# Binder substitutions against an EAL domain-containing protein

How can a small protein cover a patch of nonpolar side chains while accommodating the charges beside it? That is the problem posed by this site on an EAL domain-containing protein from Hyphomicrobiales, where helices and loops bring phenylalanine, leucine and alanine close to acidic and basic residues.

Target sequence: MPLPTPLYDGEGKLTGAVSLMVDVSSGPQAGFDAVSSAHHLAEDLAVAIAQKQLHLHYQPVFSAAGNLTGFEALARWVHPERGVIPPSEFIPAAEESGLILPLARELLCQACTEAASWAKPLRIAVNVSPLQFRHGDLPGLIDEVLAETGLEPDRLELEITEGVMITDFDRTMLVLHRIKALGVRIALDDFGTGYSSLSYLHMFPLSTLKIDRSFVANLGVASEAAAITRAVIALGHALDIEVVAEGVETREQLDFLIDEGCNYMQGYMLGRPLPPEQYAELTGRKG

Starting minibinder, 83 residues: SILVLKAIYALRYGRAEAAGGDVEANLKAMIARMERRNIRNILEGLEMLARRLAKTKDEDPEDRRIYYNTRLMIEVMREELAR

Predicted complex (target, then binder):
């Protein structure tokens, strides 16, 4: 490999993969660094899973009345050399390498074990990769984890994205039906930020729609964002689907969402993702 | 943003379509049970969707289908608000 130095931003801003065999003489340091980092990250991730370096931080979710109703479990990788690596950096690598399957099993176990330890019957939301619908036995895994932890099924909420609908519709619907048969809640996350094929969205037995933080951030900036947000909240009410707003950072955003009848809110203003012991007073967890 | 508007369409129209029979009659029945504030707010979103799809409906058959179905929902919702 004749790359004399890491290829920084010479003039190219390469994101994604660039192989060594492409052209080391072009020297786009950003592209080479990104590909090399992705390979090292996937190798480190395999070790991290085996060595239990993956943990969860928990972000509180509050009702419009201000009552704590649950938490979202957010993966964190505590890397021995790089510190805390956020999921936006390592989840793509886990998906590309197939490591998402053993990773997801470990994180689901941690989330359900933690929620089962709480004195209060709060809900726990866990993110699910589309790959878990295509590979393995996700309903079987959920059933096993619920049995092992003793968590009541309706306290578990699985957050899916629109991407689960792209590939095998019949398989996805079978998996969702089996999950609902366990009594587990289903939330559609990143609502409206994904793919354009929405023809079967109405068939999903959704408990929750989650308004992405990008729409919440635009409240008070663009009248279109306010109109769309009102429409989504009204839709949830009309369909008996609960609506959660993400990324609430200001009092003005919070007040708007409450006034429009949004059911639940989360965001840094209300509480950041933190290790579970830092919310012990709120959860009553049994350490 | 157009994806959110399409999602609003898909959730509402798709349920009326899946109920079988006459889609317009199903839409009327579903809308008649809604609170008027919710009708108004959903209608605002659908009107935005229709305006955007009008620009692409002649070029994209899926946008054309969504456009005309959205127009039907708008008509039914306006009729209900006028009662």
């Amino acid at each position: 490999m004749p790359l004399p130095t890491p290829l920084y931003d010479g003039e190219g801003k390469l994101t994604g993969a660039v192989s060594l065999m492409v052209d080391v003489s072009s020297g786009p340091q950003a592209g080479f660094d990104a590909v090399s980092s992705a390979h090292h990250l996937a190798e480190d991730l395999a070790v991290a899973i085996a060595q239990k370096q993956l943990h969860l931080h928990y972000q509180p979710v509050f009702s419009a009345a201000g009552n704590l109703t649950g938490f979202e479990a957010l993966a964190r990788w505590v890397h021995p050399e790089r510190g805390v690596i956020p999921p936006s950096e390592f989840i793509p690598a886990a998906e590309e390498s197939g490591l998402i399957l053993p990773l997801a099993r470990e994180l689901l176990c941690q989330a359900c074990t933690e929620a089962a330890s709480w004195a209060k019957p709060l809900r726990i939301a866990v993110n699910v990769s589309p790959l878990q619908f295509r590979h393995g036995d996700l309903p079987g895994l959920i059933d096993e984890v619920l049995a092992e932890t003793g968590l009541e099924p309706d306290r578990l909420e699985l957050e899916i994205t629109e991407g689960v609908m792209i590939t095998d519709f019949d398989r996805t619907m079978l998996v969702l039906h089996r999950i609902k048969a366990l009594g587990v809640r289903i939330a559609l996350d990143d609502f409206g930020t994904g793919y354009s094929s929405l023809s079967y969205l109405h068939m999903f037995p959704l408990s929750t729609l989650k308004i992405d933080r990008s729409f919440v951030a635009n409240l008070g900036v663009a009248s279109e964002a306010a109109a769309i947000t009102r429409a989504v909240i009204a839709l949830g009410h009309a369909l008996d689907i609960e609506v959660v707003a993400e990324g609430v950072e200001t009092r003005e955003q919070l007040d708007f969402l409450i006034d429009e009848g949004c059911n639940y809110m989360q965001g840094y203003m209300l509480g950041r993702p933190l290790p579970p012991e830092q919310y012990a007073e709120l959860t009553g967890r049994k350490g | 943003s157009i994806l959110v508007l399409k999602a609003i369409y898909a959730l509402r129209y798709g349920r009326a379509e899946a109920a079988g029979g006459d889609v317009e009659a199903n839409l009327k029945a579903m809308i008649a049970r809604m609170e008027r504030r919710n009708i108004r707010n959903i209608l605002e979103g659908l009107e935005m969707l229709a305006r955007r799809l009008a620009k692409t409906k002649d070029e994209d058959p899926e946008d054309r289908r969504i456009y005309y179905n959205t127009r039907l929902m708008i008509e039914v919702m306006r009729e209900e608000l006028a009662r």

All structures and outcomes here are computed predictions, with no binding measured. Each mutant is made from the current lead, the best binder so far, which at first is the starting design.

1. What happens on changing binder Arg52 to Glu? The mutant ranks better and becomes the current lead. Arg52, in helix 3, forms a salt bridge with target Glu224, whereas Glu52 has no steady partner. Elsewhere, binder Leu11 gains contact with target His202 and Leu239, while binder Gly14 loses its backbone hydrogen bond to His202. The added packing may outweigh the lost polar interactions.

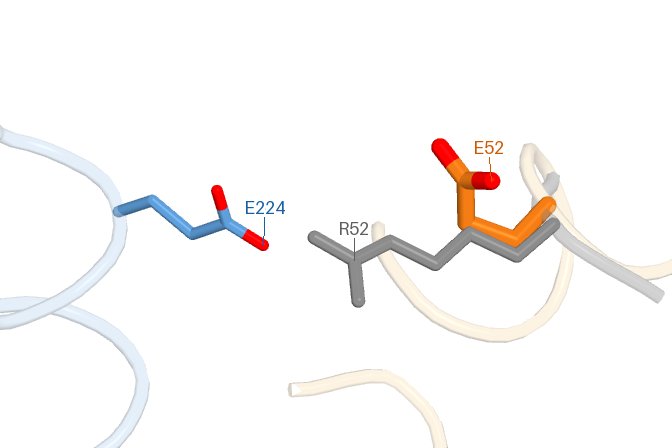
Arg52 to Glu beside target Glu224, with the old side chain gray, the new one orange and the target blue. Here and below, any dashes link polar atoms that lie close in one sampled model; the text follows the consensus of the predictions, so the two can differ.

2. How does Lys6 to Met fare in helix 1? It is predicted to weaken binding greatly. Lys6 only grazes target Leu198, but Met6 lies against target Ala231 and Leu235, with the binder in a different pose. These new contacts may come at the expense of the original fit.

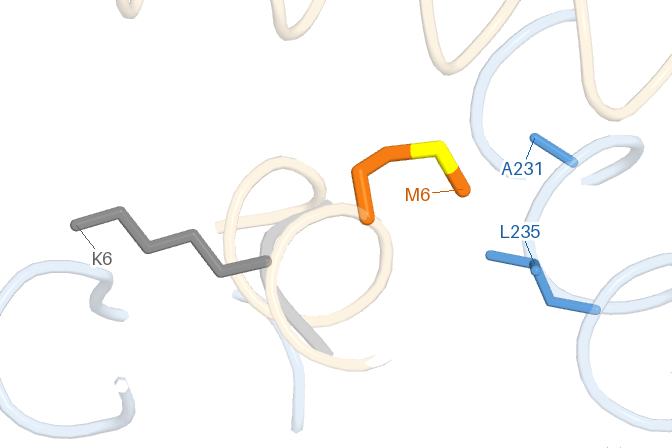
Lys6 to Met near target Ala231 and Leu235, with the old binder overlaid on the new pose.

3. What does Met48 to Lys do in helix 3? A large loss of affinity is expected. Met48 rests against target Glu224 and Ile228, and with lysine the binder cannot be placed reliably. Although lysine could in principle pair with the glutamate, its charged tip probably suits the isoleucine poorly.

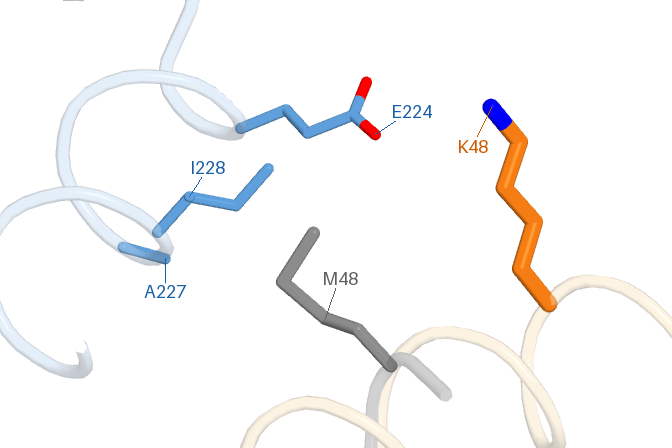
Met48 to Lys, overlaid on the earlier pose, with target Glu224, Ala227 and Ile228.

4. What is the effect of Leu3 to Gly? It is predicted to stabilize the complex and is carried forward. Near the start of helix 1, Leu3 only brushes target Gly192, Thr193, Gly194 and Leu198, and Gly3 keeps just a light touch on Gly192. Removing a little-used side chain may let the helix end settle more easily against the target.

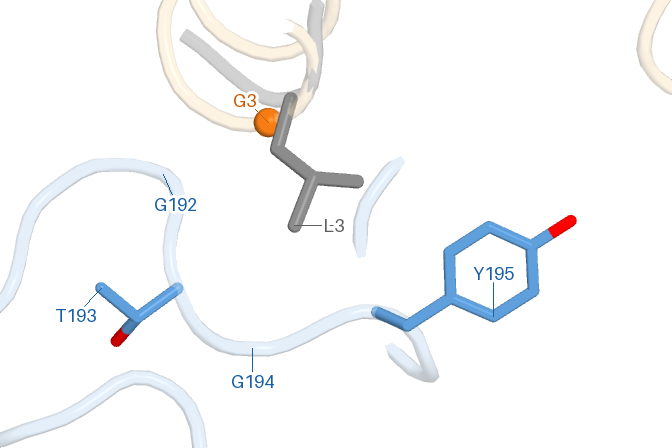
Leu3 to Gly beside target Gly192, Thr193, Gly194 and Tyr195.

5. What follows from pairing Ile8 to Asn with Leu11 to Tyr? The mutant ranks far worse. In the current lead, both helix 1 residues meet target Phe191 and Leu235 within a largely nonpolar patch, but the mutant has no dependable pose. Burying a polar amide or a bulky phenol could be responsible, and their effects cannot be separated here.

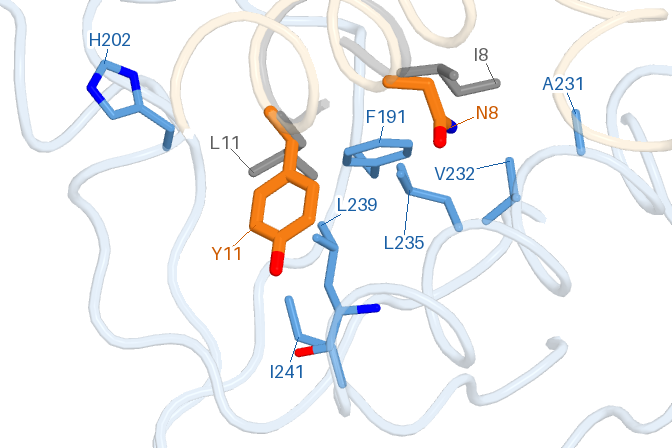
Ile8 to Asn and Leu11 to Tyr, overlaid on the earlier pose, near target Phe191, His202, Val232 and Leu235.

6. And Ile8 to Arg on its own? This is predicted to destabilize the complex severely. Ile8 fits among target Phe191, Ala231, Val232 and Leu235, while arginine leaves the binder's placement uncertain. That nonpolar cluster probably cannot accommodate a long, charged side chain.

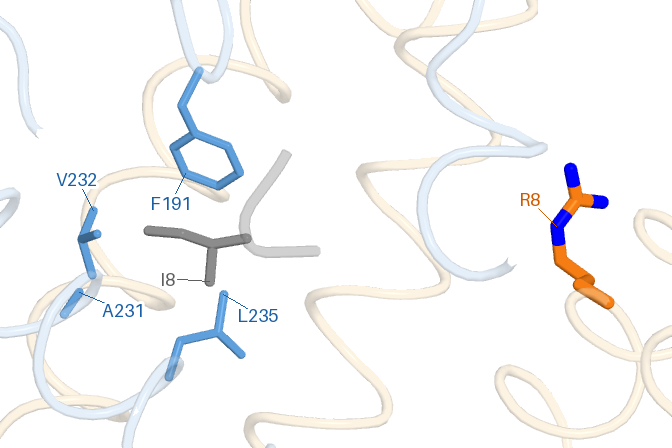
Ile8 to Arg, overlaid on the earlier pose, among target Phe191, Ala231, Val232 and Leu235.

7. How do Leu11 to Tyr and Ile42 to Arg perform together? The pair is far inferior by the score. Ile42, in helix 3, covers target Ala234 and Leu235, the latter shared with binder Leu11, and no convincing arrangement emerges once both are replaced. Extra bulk and charge plausibly disrupt this packing, though neither substitution is tested alone.

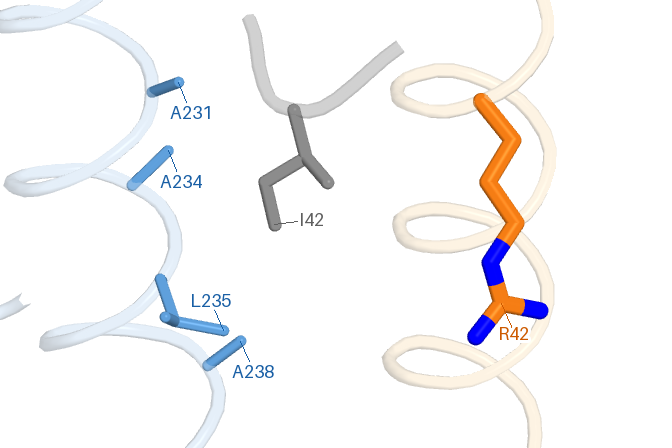
Ile42 to Arg, overlaid on the earlier pose, with target Ala231, Ala234, Leu235 and Ala238.

8. What about Arg37 to Tyr with Asn41 to Asp, both in helix 3? Much weaker binding is predicted. Arg37 forms a salt bridge with target Glu260 and a hydrogen bond to the backbone of target Asp259, while Asn41 leans on target Arg230. The mutant's pose is uncertain. Removing a positive charge and adding a negative one near acidic residues may be costly, but the share of each is unknown.

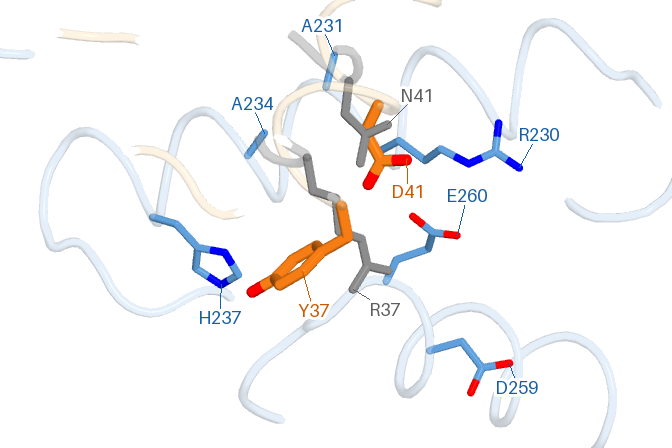
Arg37 to Tyr and Asn41 to Asp near target Arg230, Ala234, Asp259 and Glu260.

9. Where does Lys6 to Glu plus Ile42 to Val stand? It ranks far below the current lead. There, Lys6 lies against target Leu198 and Ile42 against target Ala234 and Leu235, but the mutant cannot be positioned with confidence. The charge reversal, the shorter reach of valine, or both could account for this.

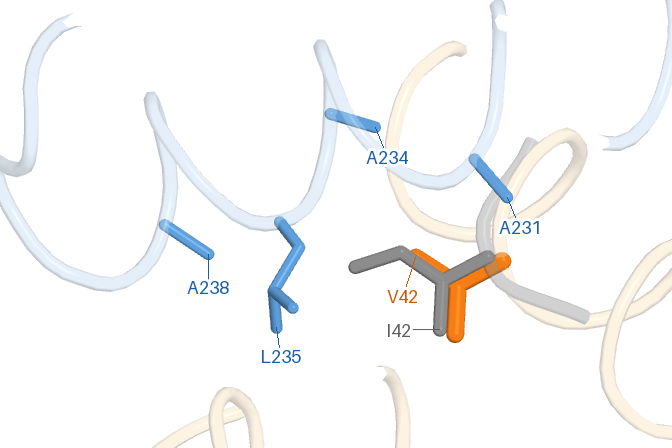
Ile42 to Val, overlaid on the earlier pose, with target Ala231, Ala234, Leu235 and Ala238.

10. What comes of Ala7 to Ile and Gly14 to Ser in helix 1? Together they are expected to reduce affinity sharply. Ile7 retains alanine's contact with target Phe191 and adds target Leu201, and Ser14 meets target His202 more fully than glycine does. However, binder Leu11 loses contact with Phe191, suggesting that added bulk at one or both positions displaces existing packing.

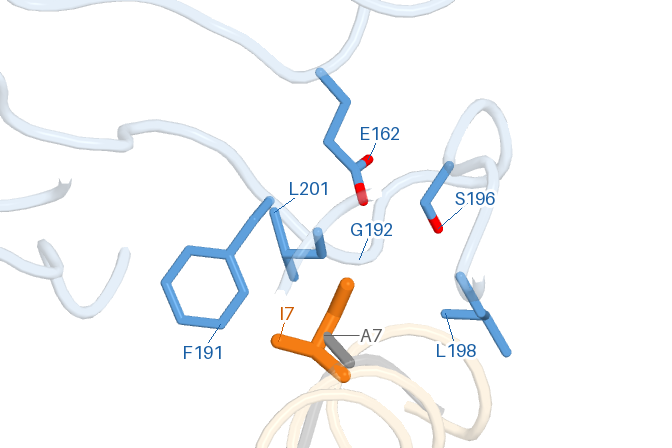
Ala7 to Ile near target Phe191, Gly192, Leu198 and Leu201.

11. How does the complex respond to Ala10 to Gly? Strong destabilization is predicted. Ala10 sits against target Leu198 and Leu201, whereas Gly10 only skims target Leu198 and His202, and binder Leu11 loses target Leu239. Alanine's methyl group probably fills a small space, and glycine may also loosen the middle of helix 1.

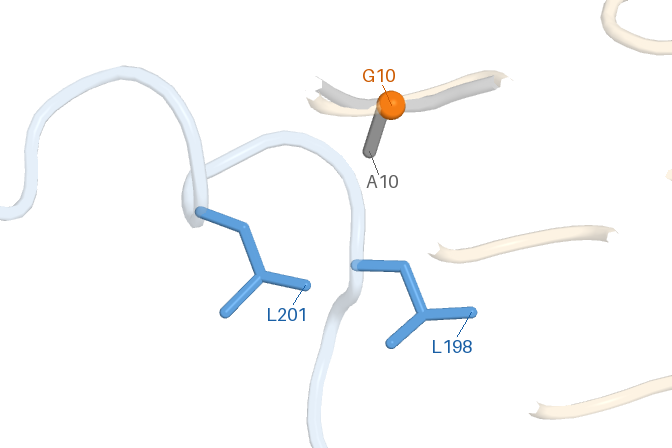
Ala10 to Gly beside target Leu198 and Leu201.

12. What does Arg65 to Gln do in helix 4? The ranking is essentially unchanged, and the current lead stays. Neither side chain makes lasting contact with the target, which probably explains why removing this charge matters so little.

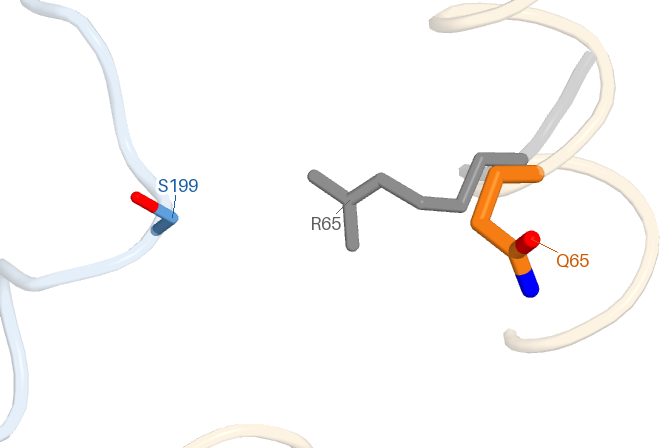
Arg65 to Gln with target Ser199.

13. What results from Asn41 to Gln with Met48 to Phe? The combination is predicted to weaken binding greatly. Along helix 3, Asn41 meets target Arg230, and Met48 meets target Glu224 and Ile228, but the mutant has no reliable placement. Both substitutions roughly preserve polarity while adding size, so crowding at either position is a possible cause.

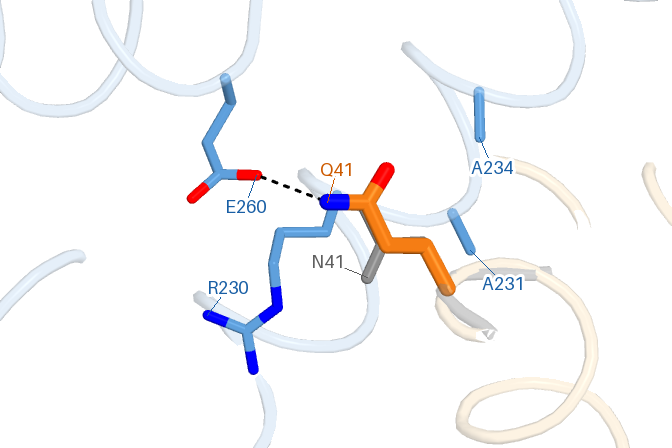
Asn41 to Gln near target Arg230, Ala231, Ala234 and Glu260.

14. How do Leu11 to Met and Arg12 to Ile fare in helix 1? The pair is expected to enhance affinity, and this mutant becomes the current lead. Met11 keeps leucine's contacts with target Phe191, Leu201, Leu235 and Leu239 but gives up His202 and Leu209. Arg12 only brushes target Leu235, Ala238 and Leu239, whereas Ile12 settles against Leu235. Methionine's flexibility or isoleucine's nonpolar surface may improve the fit, though neither can be credited alone.

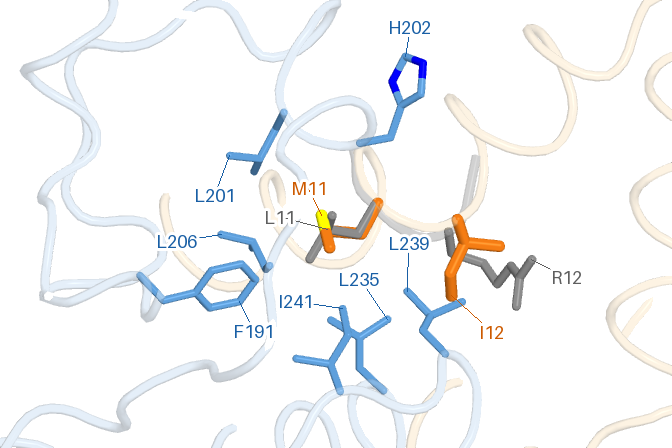
Leu11 to Met and Arg12 to Ile near target Phe191, Leu201, Leu235 and Leu239.

15. What happens with Lys6 to Leu and Arg37 to Lys? Predicted affinity is about the same, and neither is kept. Leu6 preserves the contact with target Leu198. Lys37 loses arginine's hydrogen bond and salt bridge, only grazing target Asp259 and Glu260. Those interactions may be dispensable, or the leucine may offset their loss.

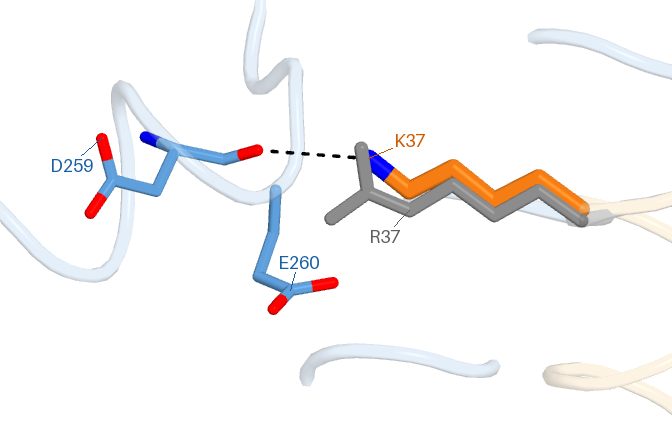
Arg37 to Lys beside target Asp259 and Glu260.

16. What is the effect of Arg65 to Asn? The mutant ranks about level with the current lead and is not carried forward. Like arginine and glutamine, asparagine finds no steady target partner, suggesting that this helix 4 position contributes little to the interface.

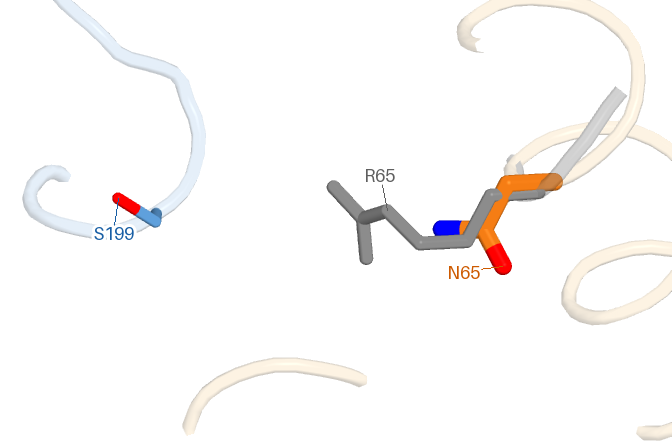
Arg65 to Asn with target Ser199.

The best design overall is mutant 14, which carries Leu3 to Gly, Leu11 to Met, Arg12 to Ile and Arg52 to Glu. It ranks far better than the start, and its interface is predicted with confidence.

Final sequence: SIGVLKAIYAMIYGRAEAAGGDVEANLKAMIARMERRNIRNILEGLEMLARELAKTKDEDPEDRRIYYNTRLMIEVMREELAR

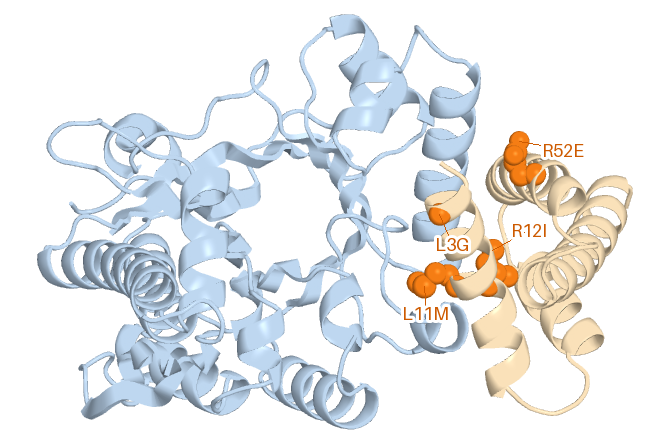
The whole final complex, with the target pale blue, the binder pale orange and side chains that differ from the start as orange spheres.

What does this target want from a binder? The predictions favor a closely fitted nonpolar face on helix 1. Binder Val4, Ile8, Met11 and Ile12 cover the surface around target Phe191 and Leu235, and Val4 also makes a backbone hydrogen bond with target Gly192. Small residues complete the face: alanine at binder positions 7 and 10, and glycine at 3 and 14. On helix 3, Ile42 and Met48 extend the nonpolar packing, while Arg37 and Glu44 form salt bridges with target Glu260 and Arg230, respectively.

The predictions disfavor positive charge at binder positions 8 and 48, methionine at 6 and glycine at 10. Tyrosine at 11, replacements at 41 or 42, and larger residues at 7, 14 or 48 also warrant caution, although that evidence comes only from paired substitutions. Position 65 tolerates neutral polar side chains, and glutamate is preferred to a salt-bridging arginine at 52, so preserving the nonpolar fit appears to matter more than keeping every charge pair.